Researcher: The target is a lipocalin-like domain-containing protein from Flavobacteriaceae: MKNYLRPFLLVIVFVSCSNNDDDIDNQLVGSWNWLESSGGIAGSTTTPTSTGNTISVVISTNSLKQFTNGNLTFETNYTIEVRKSEIFGGQREMIIYENGFKQSFERKGNKLILYGECNDCFQSEYEKG

The starting design is an 86-residue minibinder: SERERRIARVKERMRELARRMKETVRRYVEGGGSPEARREARRELERLLRELEGLADEVSELNSQNLAENFQEIKDLIEEYLEETQ

Co-folded model of the target and the binder:
Amino acid sequence: MKNYLRPFLLVIVFVSCSNNDDDIDNQLVGSWNWLESSGGIAGSTTTPTSTGNTISVVISTNSLKQFTNGNLTFETNYTIEVRKSEIFGGQREMIIYENGFKQSFERKGNKLILYGECNDCFQSEYEKG
Amino acid sequence: SERERRIARVKERMRELARRMKETVRRYVEGGGSPEARREARRELERLLRELEGLADEVSELNSQNLAENFQEIKDLIEEYLEETQ
């Protein structure tokens, strides 16, 4: 009976107001299934197996919805801004959430990795659904 | 800002708790899991859990996703180690 951990996440906005058929450069819009998170002060790793939770994230151009075990558990708007990255060094596009939290990101094929931009933040990996 | 300074202080406190947790586990393993090593480890882990829970209200007040996630990570680890050393 593990705690029902939370995730982290999240997400990006492209500024354009194009319809989804025309947005060929958007690497992040879509549905994403959570694979694992790691990091933090203690350096632990959590997964669907270790937590007993299935998490998915549906990313739109300016908002994000997170579903835990099929239920909507988190929703936010976000923007994308270029800021200095603590993780990568130098200027980098980042997700800026309504509460000011920031994440950088990488897309590797069908995988998406989000990096919390602070010391002892978490890294979370997703697979396109 | 004052909120950022409070977050940094709480986070440093959590770093200290995590460090002590890791050292406790290391000593337990080095003690070969003897009954004495087990009792000593459990005593310190229980102390660490109480100290961590003492931060709970401030973590909640600060409303920082990073603090909340780290609080829960450390709590989960301490509780897992307590279960393993029963």

Where do they meet?

Modeller: The binder's first and third helices lie against two target loops, Gly40 to Ser44 and Cys118 to Asp120, and against Phe122 on a nearby strand. The third helix also reaches the target's N-terminal segment. Every structure and binding outcome here is computed, with nothing measured.

Researcher: Take Asn70Val, in the third helix. The binder's asparagine rests against target Gly40, Ile41 and Phe122 and hydrogen-bonds to the backbone of Ile41 and Asp120. How does the mutant rank against the starting design, our template?

Modeller: Far below it in predicted binding, with no reliable placement on the target. Asparagine's amide bridges the two loops, which valine cannot do, and that probably explains the loss.

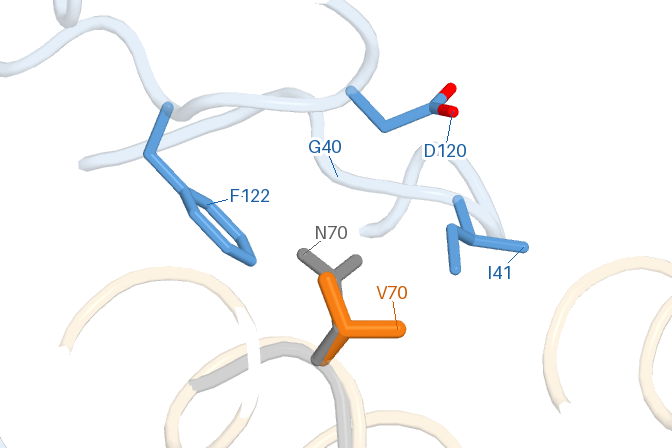
Asn70Val overlaid on the template's pose near target Gly40, Ile41, Asp120 and Phe122, with the old side chain gray, the new one orange and target residues blue. Each close-up shows one of several predicted models, with close polar atoms joined by dashes; the discussion ignores those that don't recur across predictions.

Researcher: Does binding survive Ser64Asn/Ala68Tyr/Asp76Ala intact? Binder Ser64, in a loop, and Ala68, in the third helix, have no lasting contacts, while Asp76 grazes target Arg6.

Modeller: Yes, and it is predicted to improve, so this becomes the template. The pose shifts. Tyr68 hydrogen-bonds to target Thr68, Ala76 sits against Thr51, and Asn64 brushes Phe74 and Asn99. Binder Asn63 and Gln65 gain hydrogen bonds to target strands, while Met14 leaves Ile41. The wider footprint may help, but this mutant alone cannot apportion the credit.

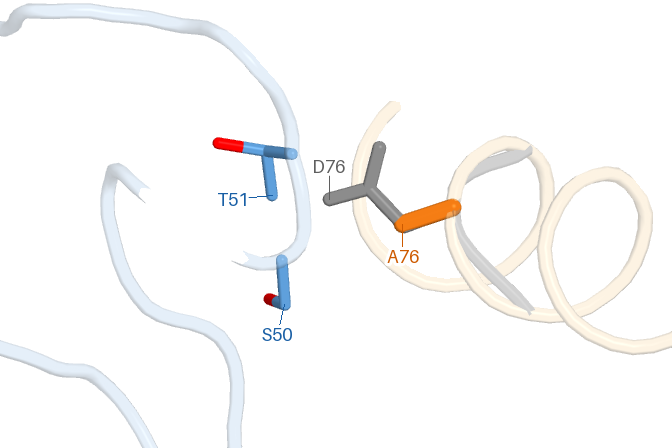
Asp76Ala beside target Ser50 and Thr51, with the old binder overlaid on the new pose.

Researcher: Would you keep or drop Leu77His? That leucine, in the third helix, leans on target Ser44.

Modeller: Drop it; predicted binding suffers greatly, and no dependable pose emerges. A more polar, rigid ring may fit poorly where leucine meets the loop.

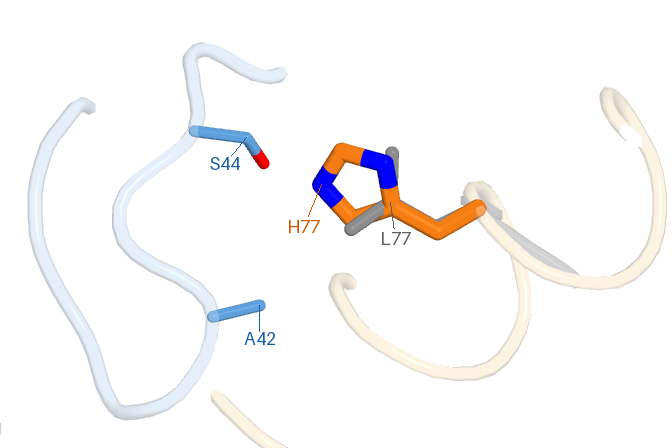
Leu77His overlaid on the template's pose near target Ala42 and Ser44.

Researcher: Is Lys11His likely to strengthen binding? This first-helix lysine hydrogen-bonds to the backbone of target Asn119.

Modeller: No, it is predicted to be about neutral, so Lys11 stays. Histidine gives up that bond and lies against Ile41 and Asp120, while binder Ala76 and Leu77 lose their contacts. The gains and losses may cancel.

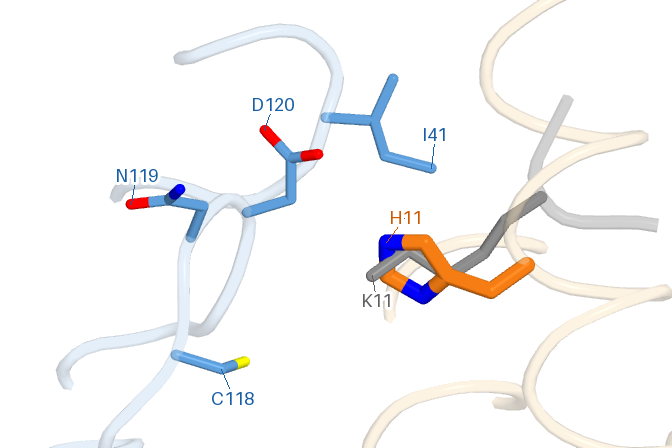
Lys11His with target Ile41, Cys118, Asn119 and Asp120.

Researcher: How does Asn66Asp rank against the template? At the start of the third helix, Asn66 touches target Phe101 and Cys121 and hydrogen-bonds to the Asp120 backbone.

Modeller: Above it in the predictions, and it is carried forward. Aspartate keeps both packing contacts but loses the hydrogen bond. Binder Lys11 now reaches Ile41 and the Asp120 backbone, and Glu73 settles against Ser44, though Gln65 leaves Tyr97. The benefit may be indirect, since acidic residues often stabilize a helix's first turn.

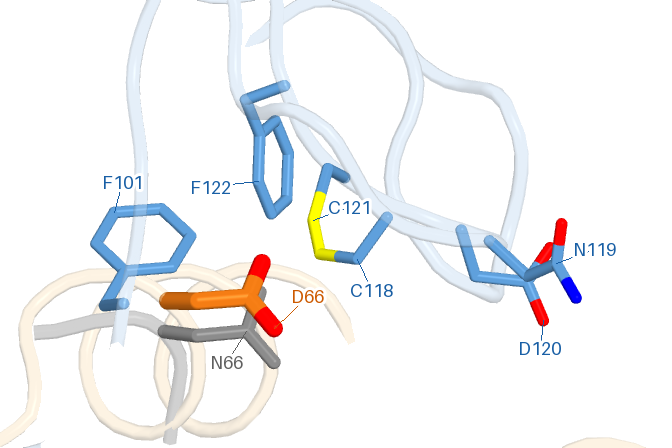
Asn66Asp with target Phe101 and the stretch from Cys118 to Phe122.

Researcher: Does binding hold up under Leu62Phe/Gln72His/Glu73Gln? Leu62, in the second helix, skims target Asn99, and Gln72, in the third, skims Asn53. Glu73 hydrogen-bonds to the target backbone from Ile41 through Ser44 and to the Ser44 side chain, and also touches Thr46 and Phe122.

Modeller: No, it is predicted to weaken, and the template stands. Phe62 and His72 remain marginal contacts. Gln73 keeps most of the network, trading the Gly43 bond for one to Gly39. A neutral amide may suit a row of backbone NH groups less well than a carboxylate, but any of the three changes could be responsible.

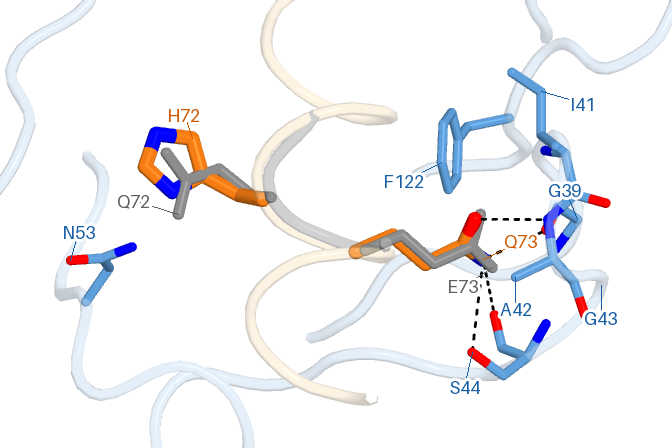
Glu73Gln and Gln72His with target Gly39, Ile41 to Ser44, Asn53 and Phe122.

Researcher: Keep or drop Ala18Val? This first-helix alanine only just reaches target Ile41.

Modeller: Either way; predicted binding hardly shifts, and Ala18 stays. Valine fits against Ile41 and Ala42, and binder Met14 regains Ile41. However, Asn70 loses its bond to Asp120, and Glu73 its bonds to Ile41 and Gly43. The added packing seems to come at their expense.

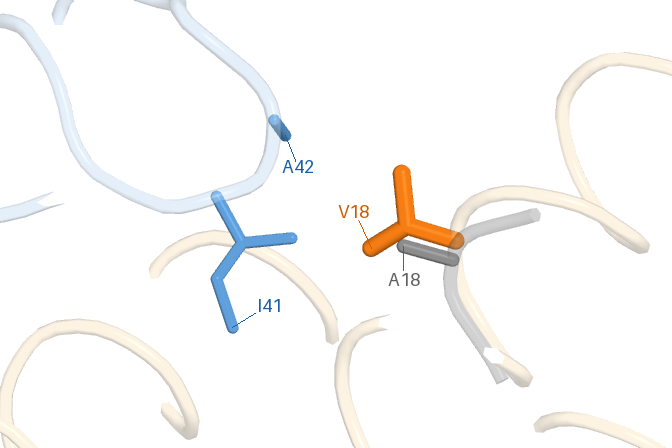
Ala18Val beside target Ile41 and Ala42.

Researcher: Should Arg15Leu strengthen binding? From the first helix, Arg15 lies along target Ile41 and forms a salt bridge with Asp120.

Modeller: No, binding is predicted to be much weaker, and the binder finds no convincing pose. Leucine could offer Ile41 a hydrophobic surface, but it cannot pair with Asp120, which is probably the costly omission.

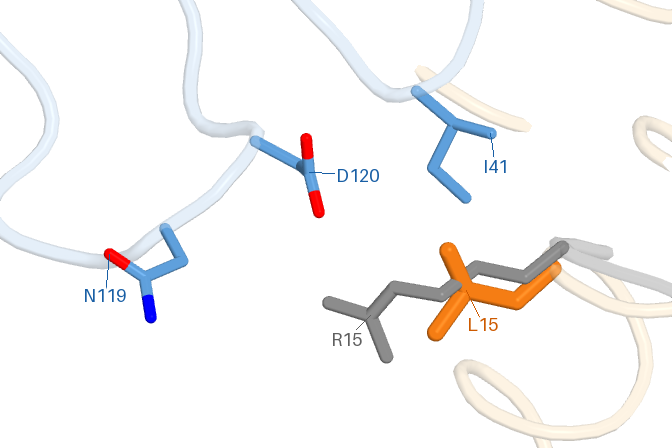
Arg15Leu with target Ile41, Asn119 and Asp120.

Researcher: Where does Leu62Val rank? The template's leucine has only that slight contact with target Asn99.

Modeller: Far below the template in modelled binding. Valine still grazes Asn99, and binder Glu73 loses its bond to the Ile41 backbone. These contacts hardly explain so large a drop. Leucine may support the binder's own fold near the end of the second helix, in which case Phe62 might also have hurt the triple mutant.

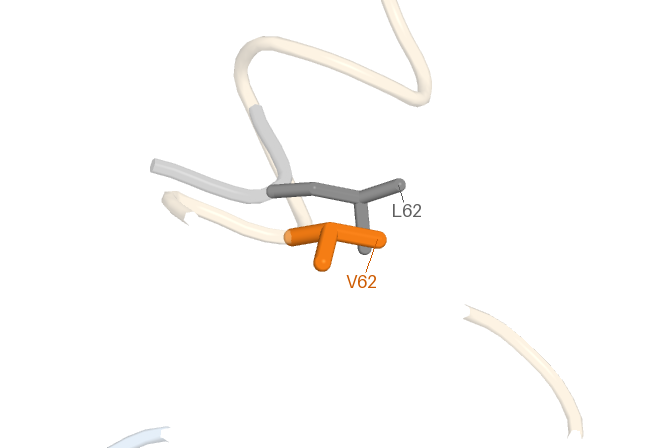
Leu62Val, with no target residue close enough to be drawn.

Researcher: Does binding survive Glu73Pro by itself? This is the glutamate bonded along the target's Ile41 to Ser44 backbone.

Modeller: No, the predicted weakening is severe. Proline makes only glancing contact with Ser44, Thr46 and Phe122, and all of the glutamate's hydrogen bonds vanish. It probably distorts the helix too, so the two costs cannot be separated.

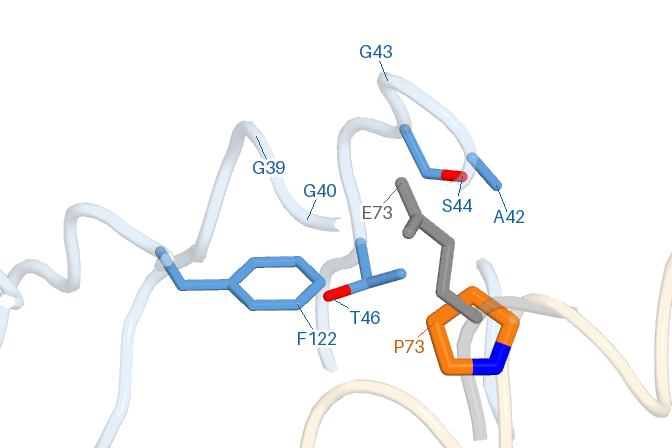
Glu73Pro with target Gly39, Gly40, Ala42 to Ser44, Thr46 and Phe122.

Researcher: Would you keep Ser60Leu? This second-helix serine has no consistent contact with the target.

Modeller: Keep it; predicted binding improves, making this the template. Leucine just brushes target Thr73, and binder Glu73 gains contact with Gly40. That is little new interface, so leucine's greater preference for helices may contribute.

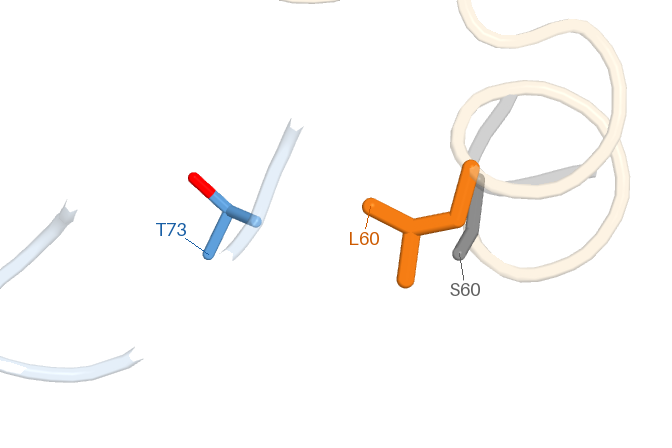
Ser60Leu near target Thr73.

Researcher: Is Arg15Gln likely to strengthen binding? It replaces the arginine that covers target Ile41 and pairs with Asp120.

Modeller: No, it is expected to weaken it, so Arg15 stays. Glutamine still lies against Ile41, but a neutral hydrogen bond to Asp120 replaces the salt bridge. Together with leucine's larger loss, this suggests that a polar partner for Asp120 helps and a positive one helps more.

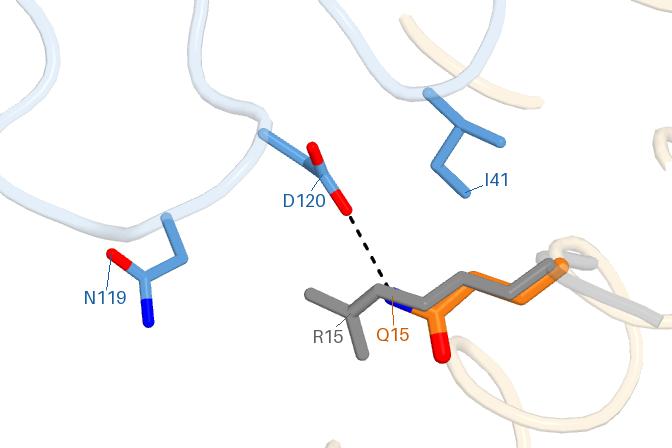
Arg15Gln with target Ile41, Asn119 and Asp120.

Researcher: How does Lys22Gln compare with the template? In the first helix, Lys22 lightly touches target Ile41 and Ala42.

Modeller: It ranks higher in the predictions and becomes the template. Glutamine has no persistent target contact, while binder Gln72 gains one with Thr51. Removing a charge beside nonpolar residues might help, but the contacts leave the cause unclear.

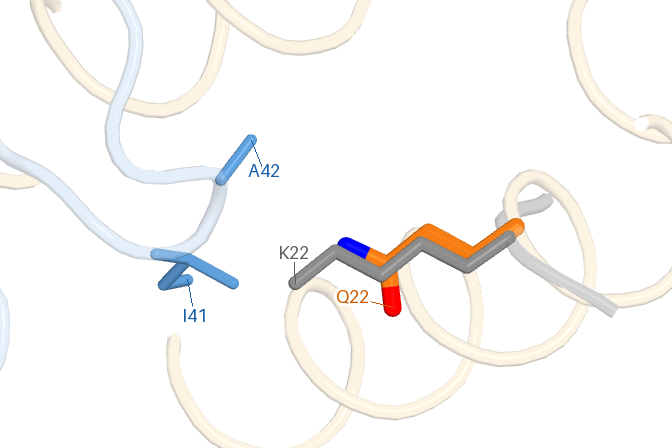
Lys22Gln near target Ile41 and Ala42.

Researcher: Does binding come through Arg3Trp intact? This arginine, early in the first helix, has no regular partner on the target.

Modeller: Yes, intact but no better in the predictions, so Arg3 stays. Tryptophan rests on target Asn99, and binder Tyr68 adds packing against Thr68 and Thr73. Extra contact at this polar edge apparently adds little.

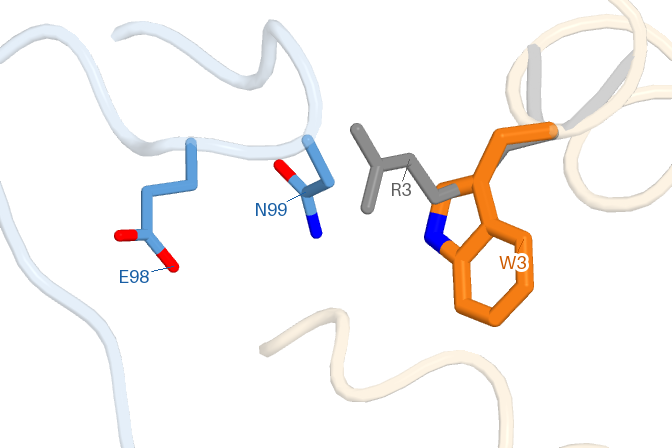
Arg3Trp beside target Glu98 and Asn99.

Researcher: Keep or drop Gln72Tyr? The glutamine now sits against target Thr51 and hydrogen-bonds to Asn53.

Modeller: Drop it; predicted binding suffers badly. Tyrosine contacts target Pro7 instead. Binder Tyr68 loses its bond to Thr68, and Glu69 loses its bonds to Ser37 and Ser124, although Gln65 gains Asn99 and Ile74 gains Ile41. The bulky ring probably pushes the helix out of register with these polar partners.

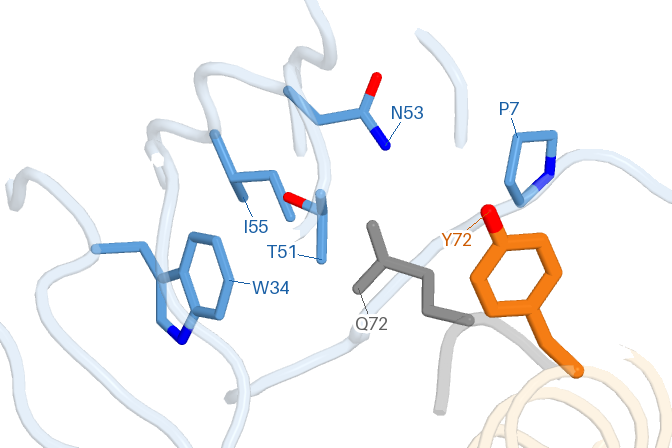
Gln72Tyr with target Pro7, Trp34, Thr51, Asn53 and Ile55.

Researcher: Is Tyr68Ala likely to strengthen binding? It restores the starting residue where the binder's tyrosine hydrogen-bonds to target Thr68.

Modeller: No, binding is predicted to fall sharply. Alanine makes no lasting contact. Binder Glu69 again loses Ser37 and Ser124, and Gln72 leaves Thr51, while Arg15 gains a bond to the Asn119 backbone. This isolates one change from Ser64Asn/Ala68Tyr/Asp76Ala: in the present template, Tyr68 matters, probably by holding its neighbours in position as well as through its own bond.

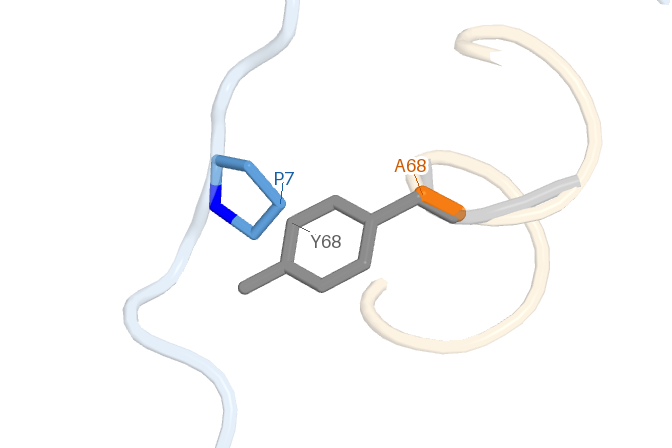
Tyr68Ala near target Pro7, with the old binder overlaid on the new pose.

Researcher: Which design is best overall?

Modeller: The template carrying Lys22Gln/Ser60Leu/Ser64Asn/Asn66Asp/Ala68Tyr/Asp76Ala. Its interface is confidently modelled, and its predicted binding is far better than the starting design's. Its sequence is: SERERRIARVKERMRELARRMQETVRRYVEGGGSPEARREARRELERLLRELEGLADEVLELNNQDLYENFQEIKALIEEYLEETQ

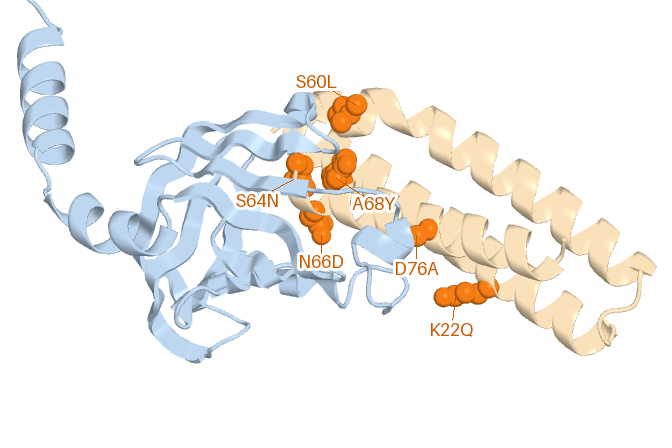
The whole final complex, with the target pale blue, the binder pale orange and side chains that differ from the start as orange spheres.

Researcher: What does this target want from a binder?

Modeller: The predictions favor polar side chains matched to its two loops. On the binder, that means an amide at 70 to bridge the backbones of target Ile41 and Asp120, a positive arginine at 15 to pair with Asp120, and glutamate at 73 to bond along Ile41 to Ser44, though its advantage over glutamine is not isolated.

Alongside these, they favor binder Tyr68, Glu69 and Gln72 hydrogen-bonding to target Thr68, Ser37, Ser124 and Asn53. Aspartate is preferred at 66, glutamine at 22, and leucine at 60, 62 and 77, sometimes for reasons the contacts do not reveal.

They argue against nonpolar replacements at 15 and 70, proline at 73, a bulky ring at 72, alanine at 68, valine at 62 and histidine at 77. Added packing at 3, 11 or 18 brings no predicted gain, so judge each new contact by what happens to the hydrogen bonds around it.